# Meeting an exposed tryptophan on a cold-shock protein

A tryptophan on a protein's surface is an inviting feature: broad, flat and mostly greasy, yet able to form a hydrogen bond through its ring nitrogen. The target here, a cold-shock protein from Plantactinospora, offers one in the middle of the site where a 67-residue minibinder is modelled to sit.

Target sequence: MGPAGKPPKDPTDRIPADTIGGWITRGGSGPCYGLVDDDGVEYALHGTGAGTLAVGTRVVATIGPAPADVDCGPGRPVQLRSVRRLT

Starting binder: SLSEEDFFEFLRLFRKVRDKMSPEDLREYEEFRRFIIENGPSPEVMRRLRTEFLRKLRRLREILARN

Backbone model:
Amino acid sequence: MGPAGKPPKDPTDRIPADTIGGWITRGGSGPCYGLVDDDGVEYALHGTGAGTLAVGTRVVATIGPAPADVDCGPGRPVQLRSVRRLT
Amino acid sequence: SLSEEDFFEFLRLFRKVRDKMSPEDLREYEEFRRFIIENGPSPEVMRRLRTEFLRKLRRLREILARN
């Protein structure tokens, strides 16, 4: 176990490191979804229990390393840990 | 007609080619990106911006094809 805590060093420290914002590009009931973020990075999301996400929905999601042996289509593969719809 | 997919395509294409754009185009396209992100891909926004989306998508595709 390394030393506890890093001091905040820059303006983005308020944003959780594993959080992305964007739009659902491939939706449905899951477990696979697609997302493009504000910078144009495409993600292939895998998340059981995230429910139905409509294409075009603005979301904020927390992500983690992609599970082995899962292919959710085009994009940077990641685990979808949580998702919040914005209105 | 334009759709949410064209909104997503703009974001993807711009990311792919922004390093190859002139400074003038980069400023224009970055301002456009910020505006559309703030407003989202609603049918009303896509209708109002149809001509501008089509022109910009065509330009991005041309840049990609040349580089």

That tryptophan is W23. Around it, the target's strands supply T25, V36, G40, V41, E42 and G56, while its loops add D38, D39 and V55. The site is therefore a greasy patch with acidic residues at its edge.

The binder meets it mostly with helix 1. F7, F8 and L11 lie against W23, and F8 also reaches T25, V36, V55 and G56. R12 forms a salt bridge with the target's E42, and R15 rests on D39, G40 and V41. From helix 2, R33 hydrogen-bonds to the backbone of D38 and I37 touches W23 and D38. P41, in the loop that follows, also meets W23.

Every structure and outcome below is computed, not measured: each effect comes from comparing the interface scores a structure prediction model gives to the designs. In each round, mutations are made to the template, the best design so far, and kept only if the prediction improves.

## E4D + R12M + R15H

Does the E4D + R12M + R15H variant hold on to the target more tightly? Seemingly not; its predicted grip loosens greatly, and the template stays as it is. All three positions are on helix 1. D4 keeps E4's slight contact with V55 and G56, but M12 lies against V36 and E42 without R12's salt bridge, and H15 loses R15's contact with D39. The whole binder also shifts. Weaker charge pairing with the acidic edge may contribute.

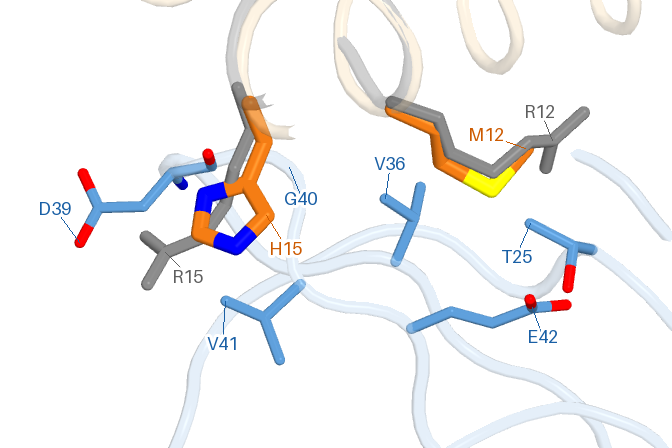
Close-up of R12M and R15H beside the target's V36, D39, G40, V41 and E42, with the old side chains gray, the new ones orange and the target's residues blue. Here and below, any dashes link polar atoms that lie close in one sampled model; the text goes by what most predictions agree on, which may be fewer bonds.

## E4F + I37G + G40S

With E4F + I37G + G40S, does the variant still hold onto the target as well as before? No, it is predicted to hold on far less well, so the template is unchanged. F4 gains a firmer contact with V55 and G56, and F8 now reaches I24. On helix 2, however, G37 keeps only a trace of I37's contact with W23 and loses D38, while S40, in the loop, leaves W23. Glycine has no side chain to cover the tryptophan, a plausible part of the loss.

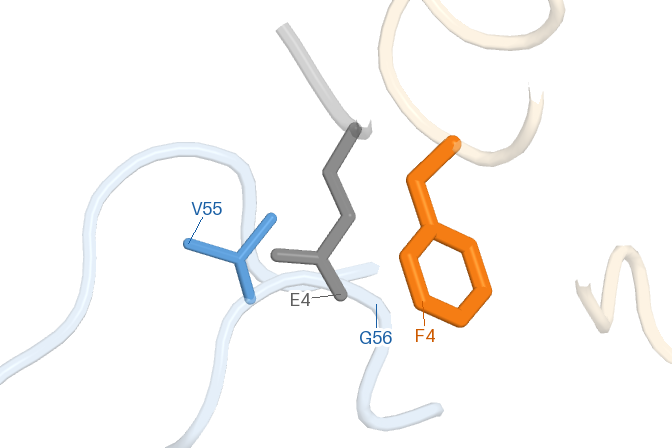
Close-up of E4F beside the target's V55 and G56.

## F8Y + L11F + I37D

Statement: F8Y + L11F + I37D would impair recognition of the target. True? True, recognition is predicted to be badly impaired, and the template stands. F8, L11 and I37 all touch W23 in the template; with Y8, F11 and D37 the model no longer settles on a reliable placement. One likely problem is D37, which brings a negative charge to a spot beside the target's D38.

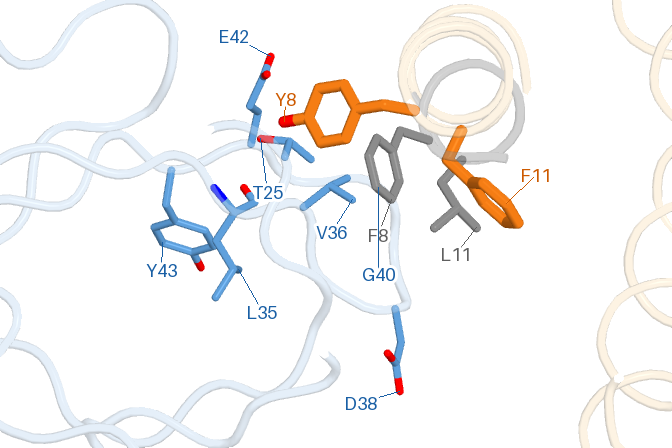
Close-up of F8Y and L11F, laid onto the earlier design's pose, near the target's T25, V36, D38 and G40.

## E4Q + F8T + I37W

Does the E4Q + F8T + I37W variant hold on to the target more tightly? Seemingly not; the predicted grip loosens greatly and the template is kept. Again the modelled placement is unreliable, so no new contacts can be read for Q4, T8 or W37. What is at stake is clear: F8 covers W23, T25, V36, V55 and G56. Threonine is smaller and more polar, and probably cannot fill that greasy space.

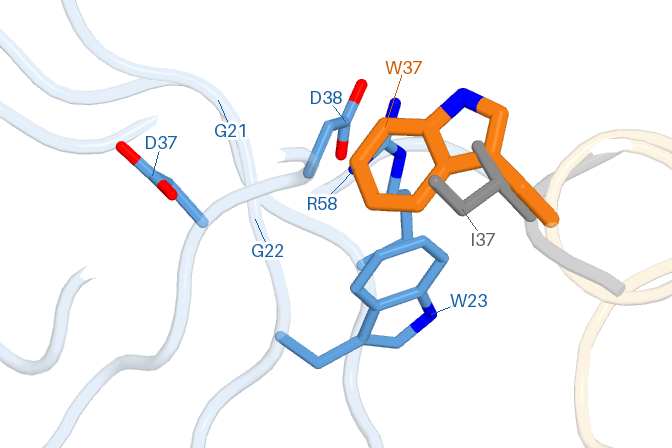
Close-up of I37W, laid onto the earlier design's pose, near the target's W23, D38 and R58.

## E4F + F7R + R12K

Does the E4F + F7R + R12K variant still hold onto the target as well as before? No, it is expected to hold on less well, and the template does not change. F4 lies on G56, F8 picks up I24, and K12 keeps the salt bridge with E42 while also touching V36. R7, though, makes no lasting contact, where F7 had lain against W23. Losing that aromatic, greasy contact is the likeliest cost, though the round does not isolate it.

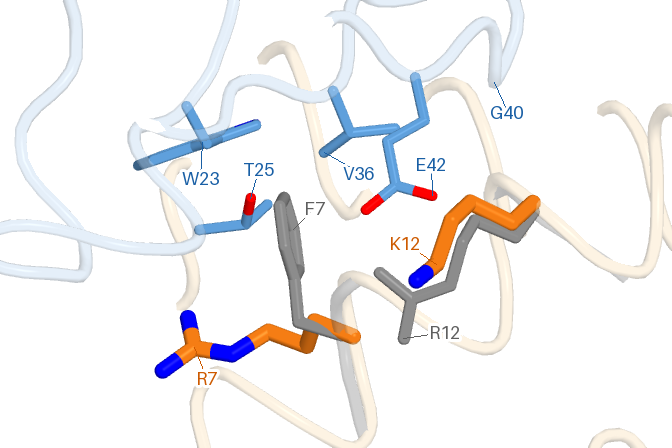
Close-up of F7R and R12K near the target's W23, V36 and E42.

## L11F + R12I

Statement: L11F + R12I would impair recognition of the target. True? True, the prediction is plainly worse, and the template remains. F11 still meets W23 but exchanges V36 for D38. I12 rests on V36 and E42, without R12's salt bridge. An uncharged side chain cannot pair with E42, which probably matters, but the bulkier ring at position 11 may matter as well.

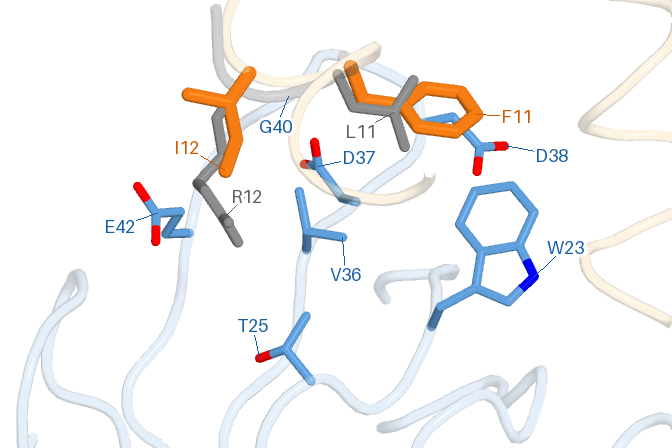
Close-up of L11F and R12I near the target's W23, V36, D38 and E42.

## F8Y + R15K

Does the F8Y + R15K variant hold on to the target more tightly? Seemingly not; its modelled grip loosens greatly, leaving the template in place. Both changes look mild, since tyrosine is still aromatic and lysine still positive. Even so, the model finds no dependable placement. Tyrosine's added hydroxyl may sit poorly in the greasy surroundings of F8, but R15K could be equally to blame.

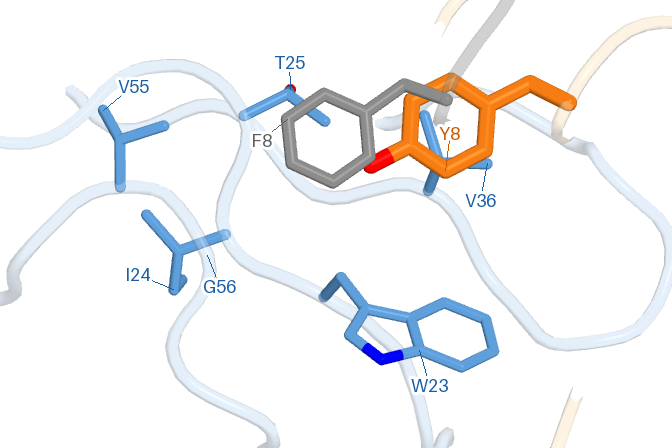
Close-up of F8Y near the target's W23, T25, V36, V55 and G56.

## F7Y + R15I + I37H

After F7Y + R15I + I37H, does the variant still hold onto the target as well as before? No, it is predicted to do far less well, and the template is retained. The placement is uncertain once more, so the contacts of Y7, I15 and H37 cannot be trusted. In the template, F7 and I37 touch W23 and R15 lies along D39, G40 and V41. All three replacements change polarity or charge, and I15 in particular gives up a positive charge near D39, a likely handicap.

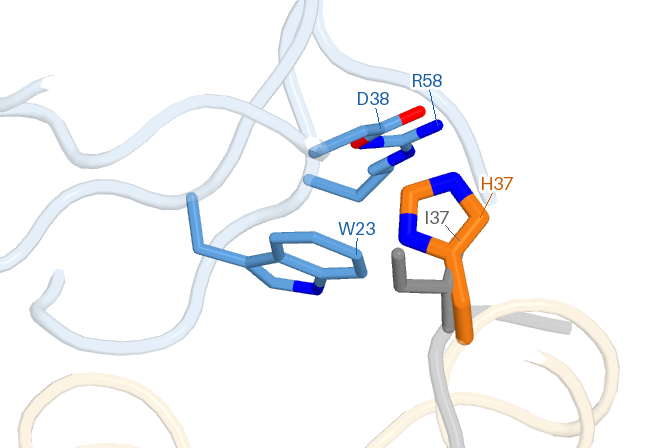
Close-up of I37H, laid onto the earlier design's pose, near the target's W23, D38 and R58.

## E4P + T51S + L60M

Statement: E4P + T51S + L60M would impair recognition of the target. True? Not true; recognition is predicted to stay about steady, and with no gain the template is kept. P4 loses E4's faint contact with V55 and G56. T51 and L60, on helix 3, touch nothing on the target before or after. So little contact changes that a small effect seems reasonable.

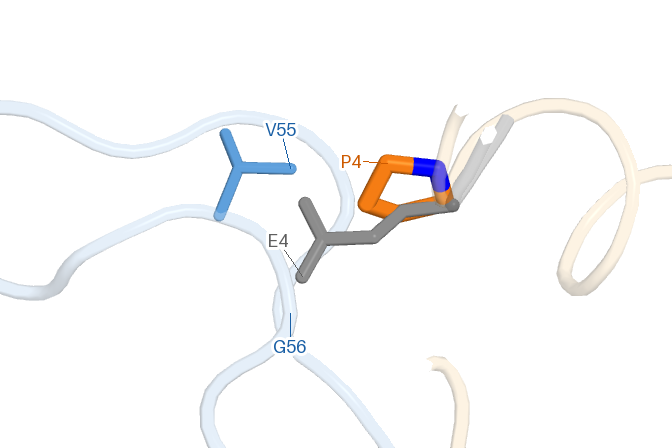
Close-up of E4P beside the target's V55 and G56.

## E4H + F7L + R12Y

Does the E4H + F7L + R12Y variant hold on to the target more tightly? Seemingly not; the predicted grip is far looser, so the template persists. The model gives no trustworthy placement for H4, L7 or Y12. Two template contacts are put at risk: F7 against W23, and R12's salt bridge with E42. Tyrosine carries no positive charge to replace the latter, which may be part of the trouble.

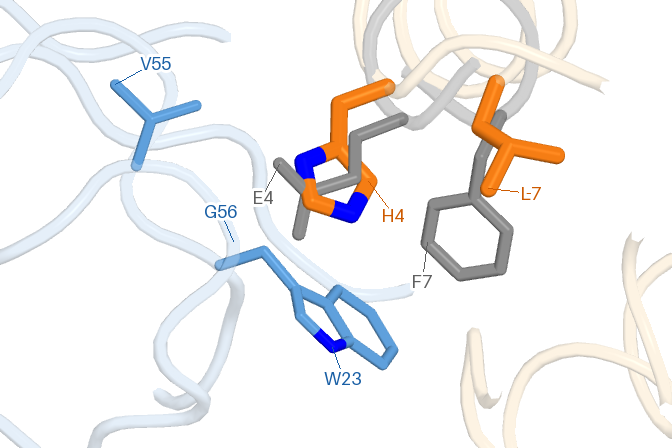
Close-up of E4H and F7L, laid onto the earlier design's pose, near the target's W23, V55 and G56.

## E4Q + R15K + R33L

Does the E4Q + R15K + R33L variant still hold onto the target as well as before? No, the prediction is much worse, and the template is untouched. With Q4, K15 and L33 the placement becomes unreliable. R33, on helix 2, had hydrogen-bonded to the backbone of D38. Leucine's side chain can form neither a hydrogen bond nor a charge pair, so its loss there is a reasonable suspect among the three.

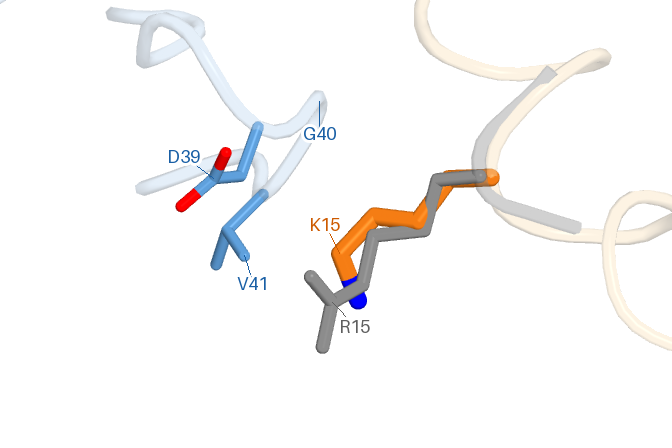
Close-up of R15K, laid onto the earlier design's pose, near the target's D39, G40 and V41.

## E5Q + R50E

Statement: E5Q + R50E would impair recognition of the target. True? Not true; recognition is predicted to improve, and both mutations enter the template. E5, on helix 1, had no steady contact, while Q5 grazes T25 and V55. On helix 3, position 50 stays clear of the target throughout. Swapping a charged side chain for a neutral one may suit Q5's mostly uncharged neighbors, but R50E could also be responsible.

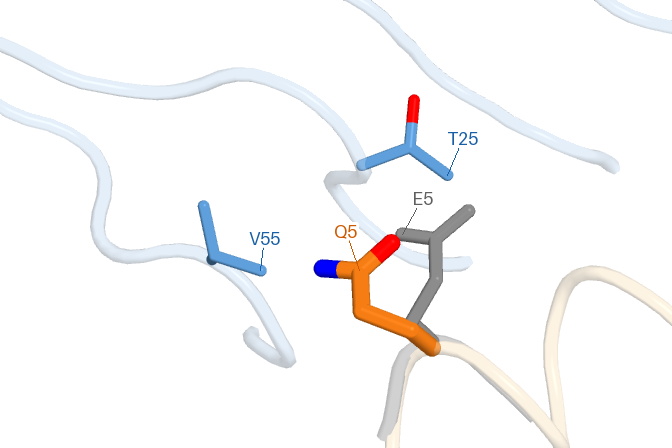
Close-up of E5Q beside the target's T25 and V55.

## F7I + F8I + I37L

On this new template, does the F7I + F8I + I37L variant hold on to the target more tightly? Seemingly not; its predicted grip loosens greatly, and the template keeps F7, F8 and I37. Every replacement is greasy, yet the model loses a dependable placement. The mutations remove two aromatic rings that had met W23, which suggests that greasiness alone is not enough here, though I37L shares the round.

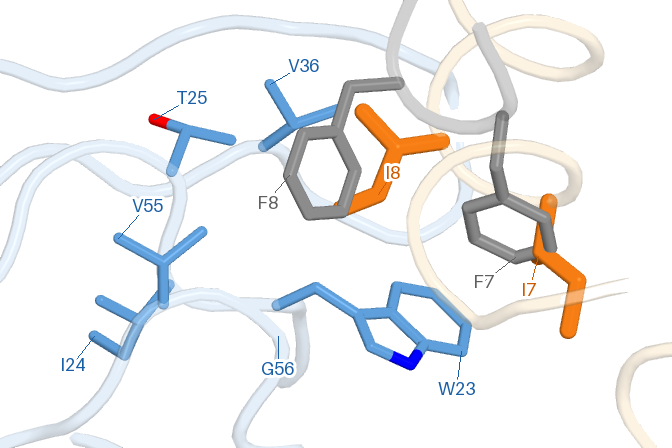
Close-up of F7I and F8I near the target's W23, T25, V36 and V55.

## E4D + Q5N + R33K

Does the E4D + Q5N + R33K variant still hold onto the target as well as before? No, it is predicted to hold on less well, so the template is not altered. K33 preserves both the hydrogen bond to the backbone of D38 and the salt bridge with D39. Elsewhere, D4 moves from V55 to G56, the shorter N5 loses touch with T25 and V55, and P41 leaves W23, while F8 gains I24. These small losses may add up.

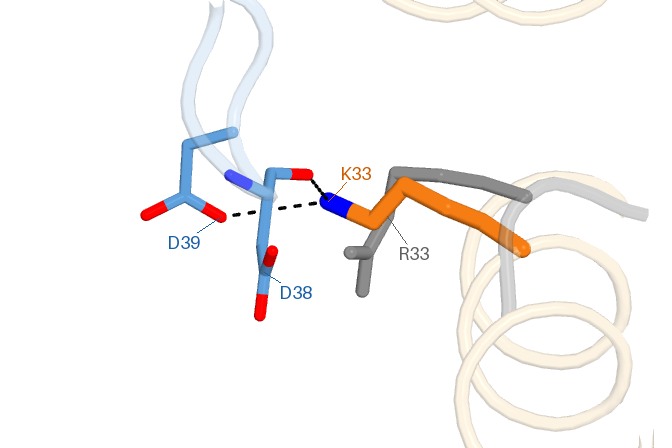
Close-up of R33K beside the target's D38 and D39.

## K16A + V45F + L49N

Statement: K16A + V45F + L49N would impair recognition of the target. True? Not true; recognition is predicted to improve, and all three mutations join the template. K16 is on helix 1, V45 and L49 on helix 3, and none touches the target before or after. The contacts therefore do not explain the gain. An effect on the binder's own fold is possible, but nothing here shows it.

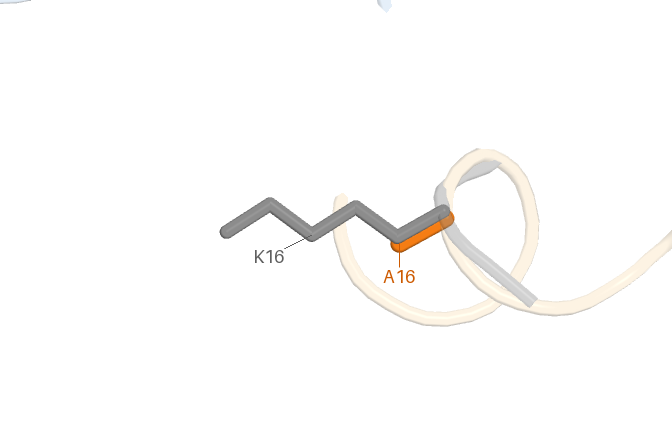
Close-up of K16A, with no target residue close enough to be drawn.

## E4F + D25E + F35A

Does the E4F + D25E + F35A variant, built on that updated template, hold on to the target more tightly? Seemingly not; the predicted grip loosens, and E4, D25 and F35 stay. F4 actually touches more, adding G56 to V55. Positions 25 and 35, on helix 2, have no steady target contact in either version. The interface offers no clear reason, though trimming F35 to alanine might disturb the binder itself.

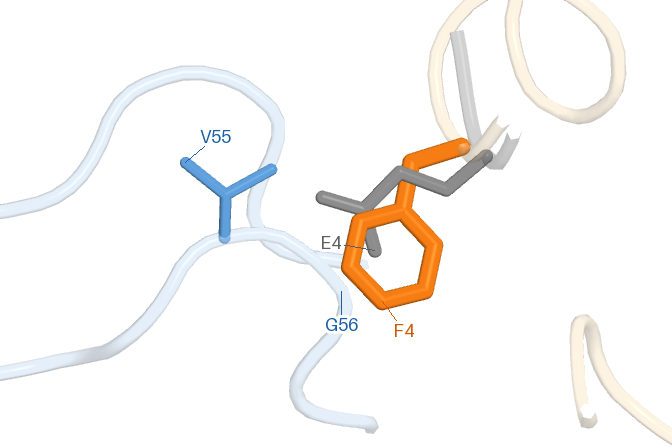
Close-up of E4F beside the target's V55 and G56.

## R33K + P41L

Does the R33K + P41L variant still hold onto the target as well as before? No, it is expected to do far less well, and the template is unchanged. This is surprising from the contacts: K33 keeps its hydrogen bond to D38's backbone and its salt bridge with D39, and L41 still meets W23. Only E4's contact with V55 disappears. Proline is more rigid than leucine, so the loop may be less well held, but that is a guess.

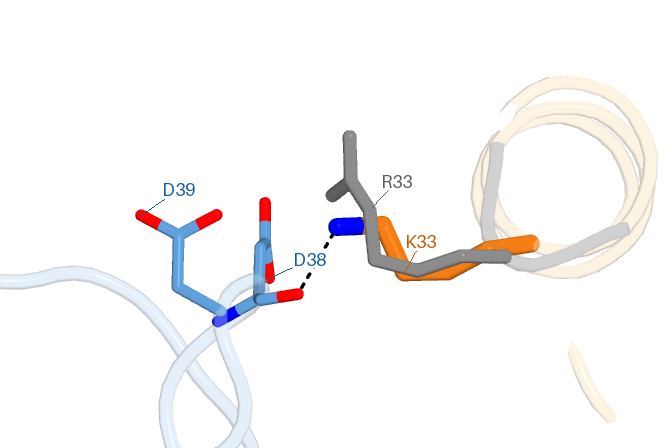
Close-up of R33K beside the target's D38 and D39.

## L11F + I37A + G40L

Statement: L11F + I37A + G40L would impair recognition of the target. True? True, the predicted impairment is large, and the template stands. All three positions border W23, and the model cannot place the variant reliably. Alanine is much smaller than isoleucine, while F11 and L40 are bulkier than what they replace, so the fit around the tryptophan is probably upset.

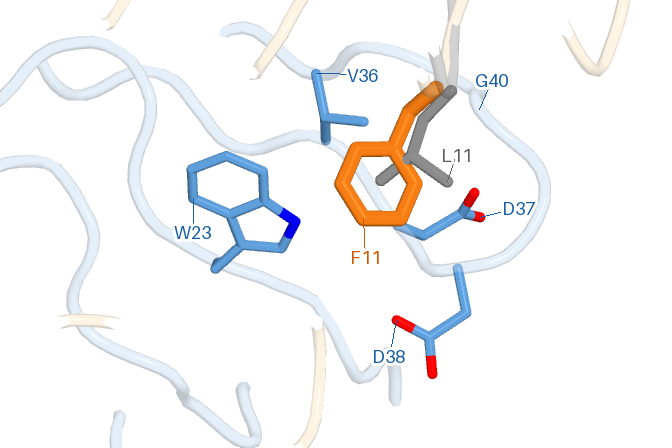
Close-up of L11F near the target's W23, V36, D38 and G40.

## The design that results

The overall best is the template carrying E5Q, R50E, K16A, V45F and L49N, predicted to be far better than the starting design.

Final binder: SLSEQDFFEFLRLFRAVRDKMSPEDLREYEEFRRFIIENGPSPEFMRRNETEFLRKLRRLREILARN

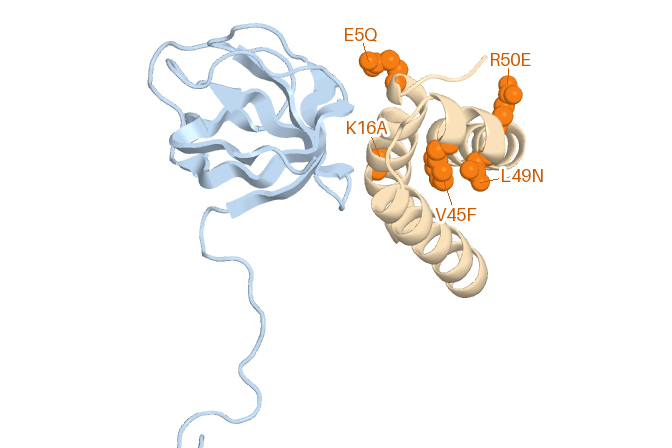
The whole final complex, with the target pale blue, the binder pale orange and the side chains that differ from the start shown as orange spheres.

## What this target wants from a binder

The predictions favor keeping W23 covered by greasy side chains of particular shapes. F7 and F8 are best left as phenylalanine: every replacement tried, whether polar, charged or simply aliphatic, came in a losing round. L11 did worse in each round with phenylalanine, and I37 in each round that made it smaller, larger, polar or even leucine. G40 and P41 also fared badly when changed, always alongside other mutations.

At the acidic edge, they favor arginine. R12 pairs with E42, R15 lies along D39, G40 and V41 despite having the target's R76 nearby, and R33 engages D38 and D39. Lysine can keep the contacts at positions 12 and 33, yet no round containing it improved. Because no mutation was tested alone, these remain tendencies, not proofs.

Position 4 looks less decisive: extra contact from phenylalanine never brought a gain, and proline came in a round that changed little. Both improvements came from rounds that left the main contacts with W23 and the acidic edge in place, altering position 5 at the rim and residues away from the target. What to avoid, then, is disturbing the aromatic pair, placing negative charge beside D38, or trading away the arginines for a little more surface contact.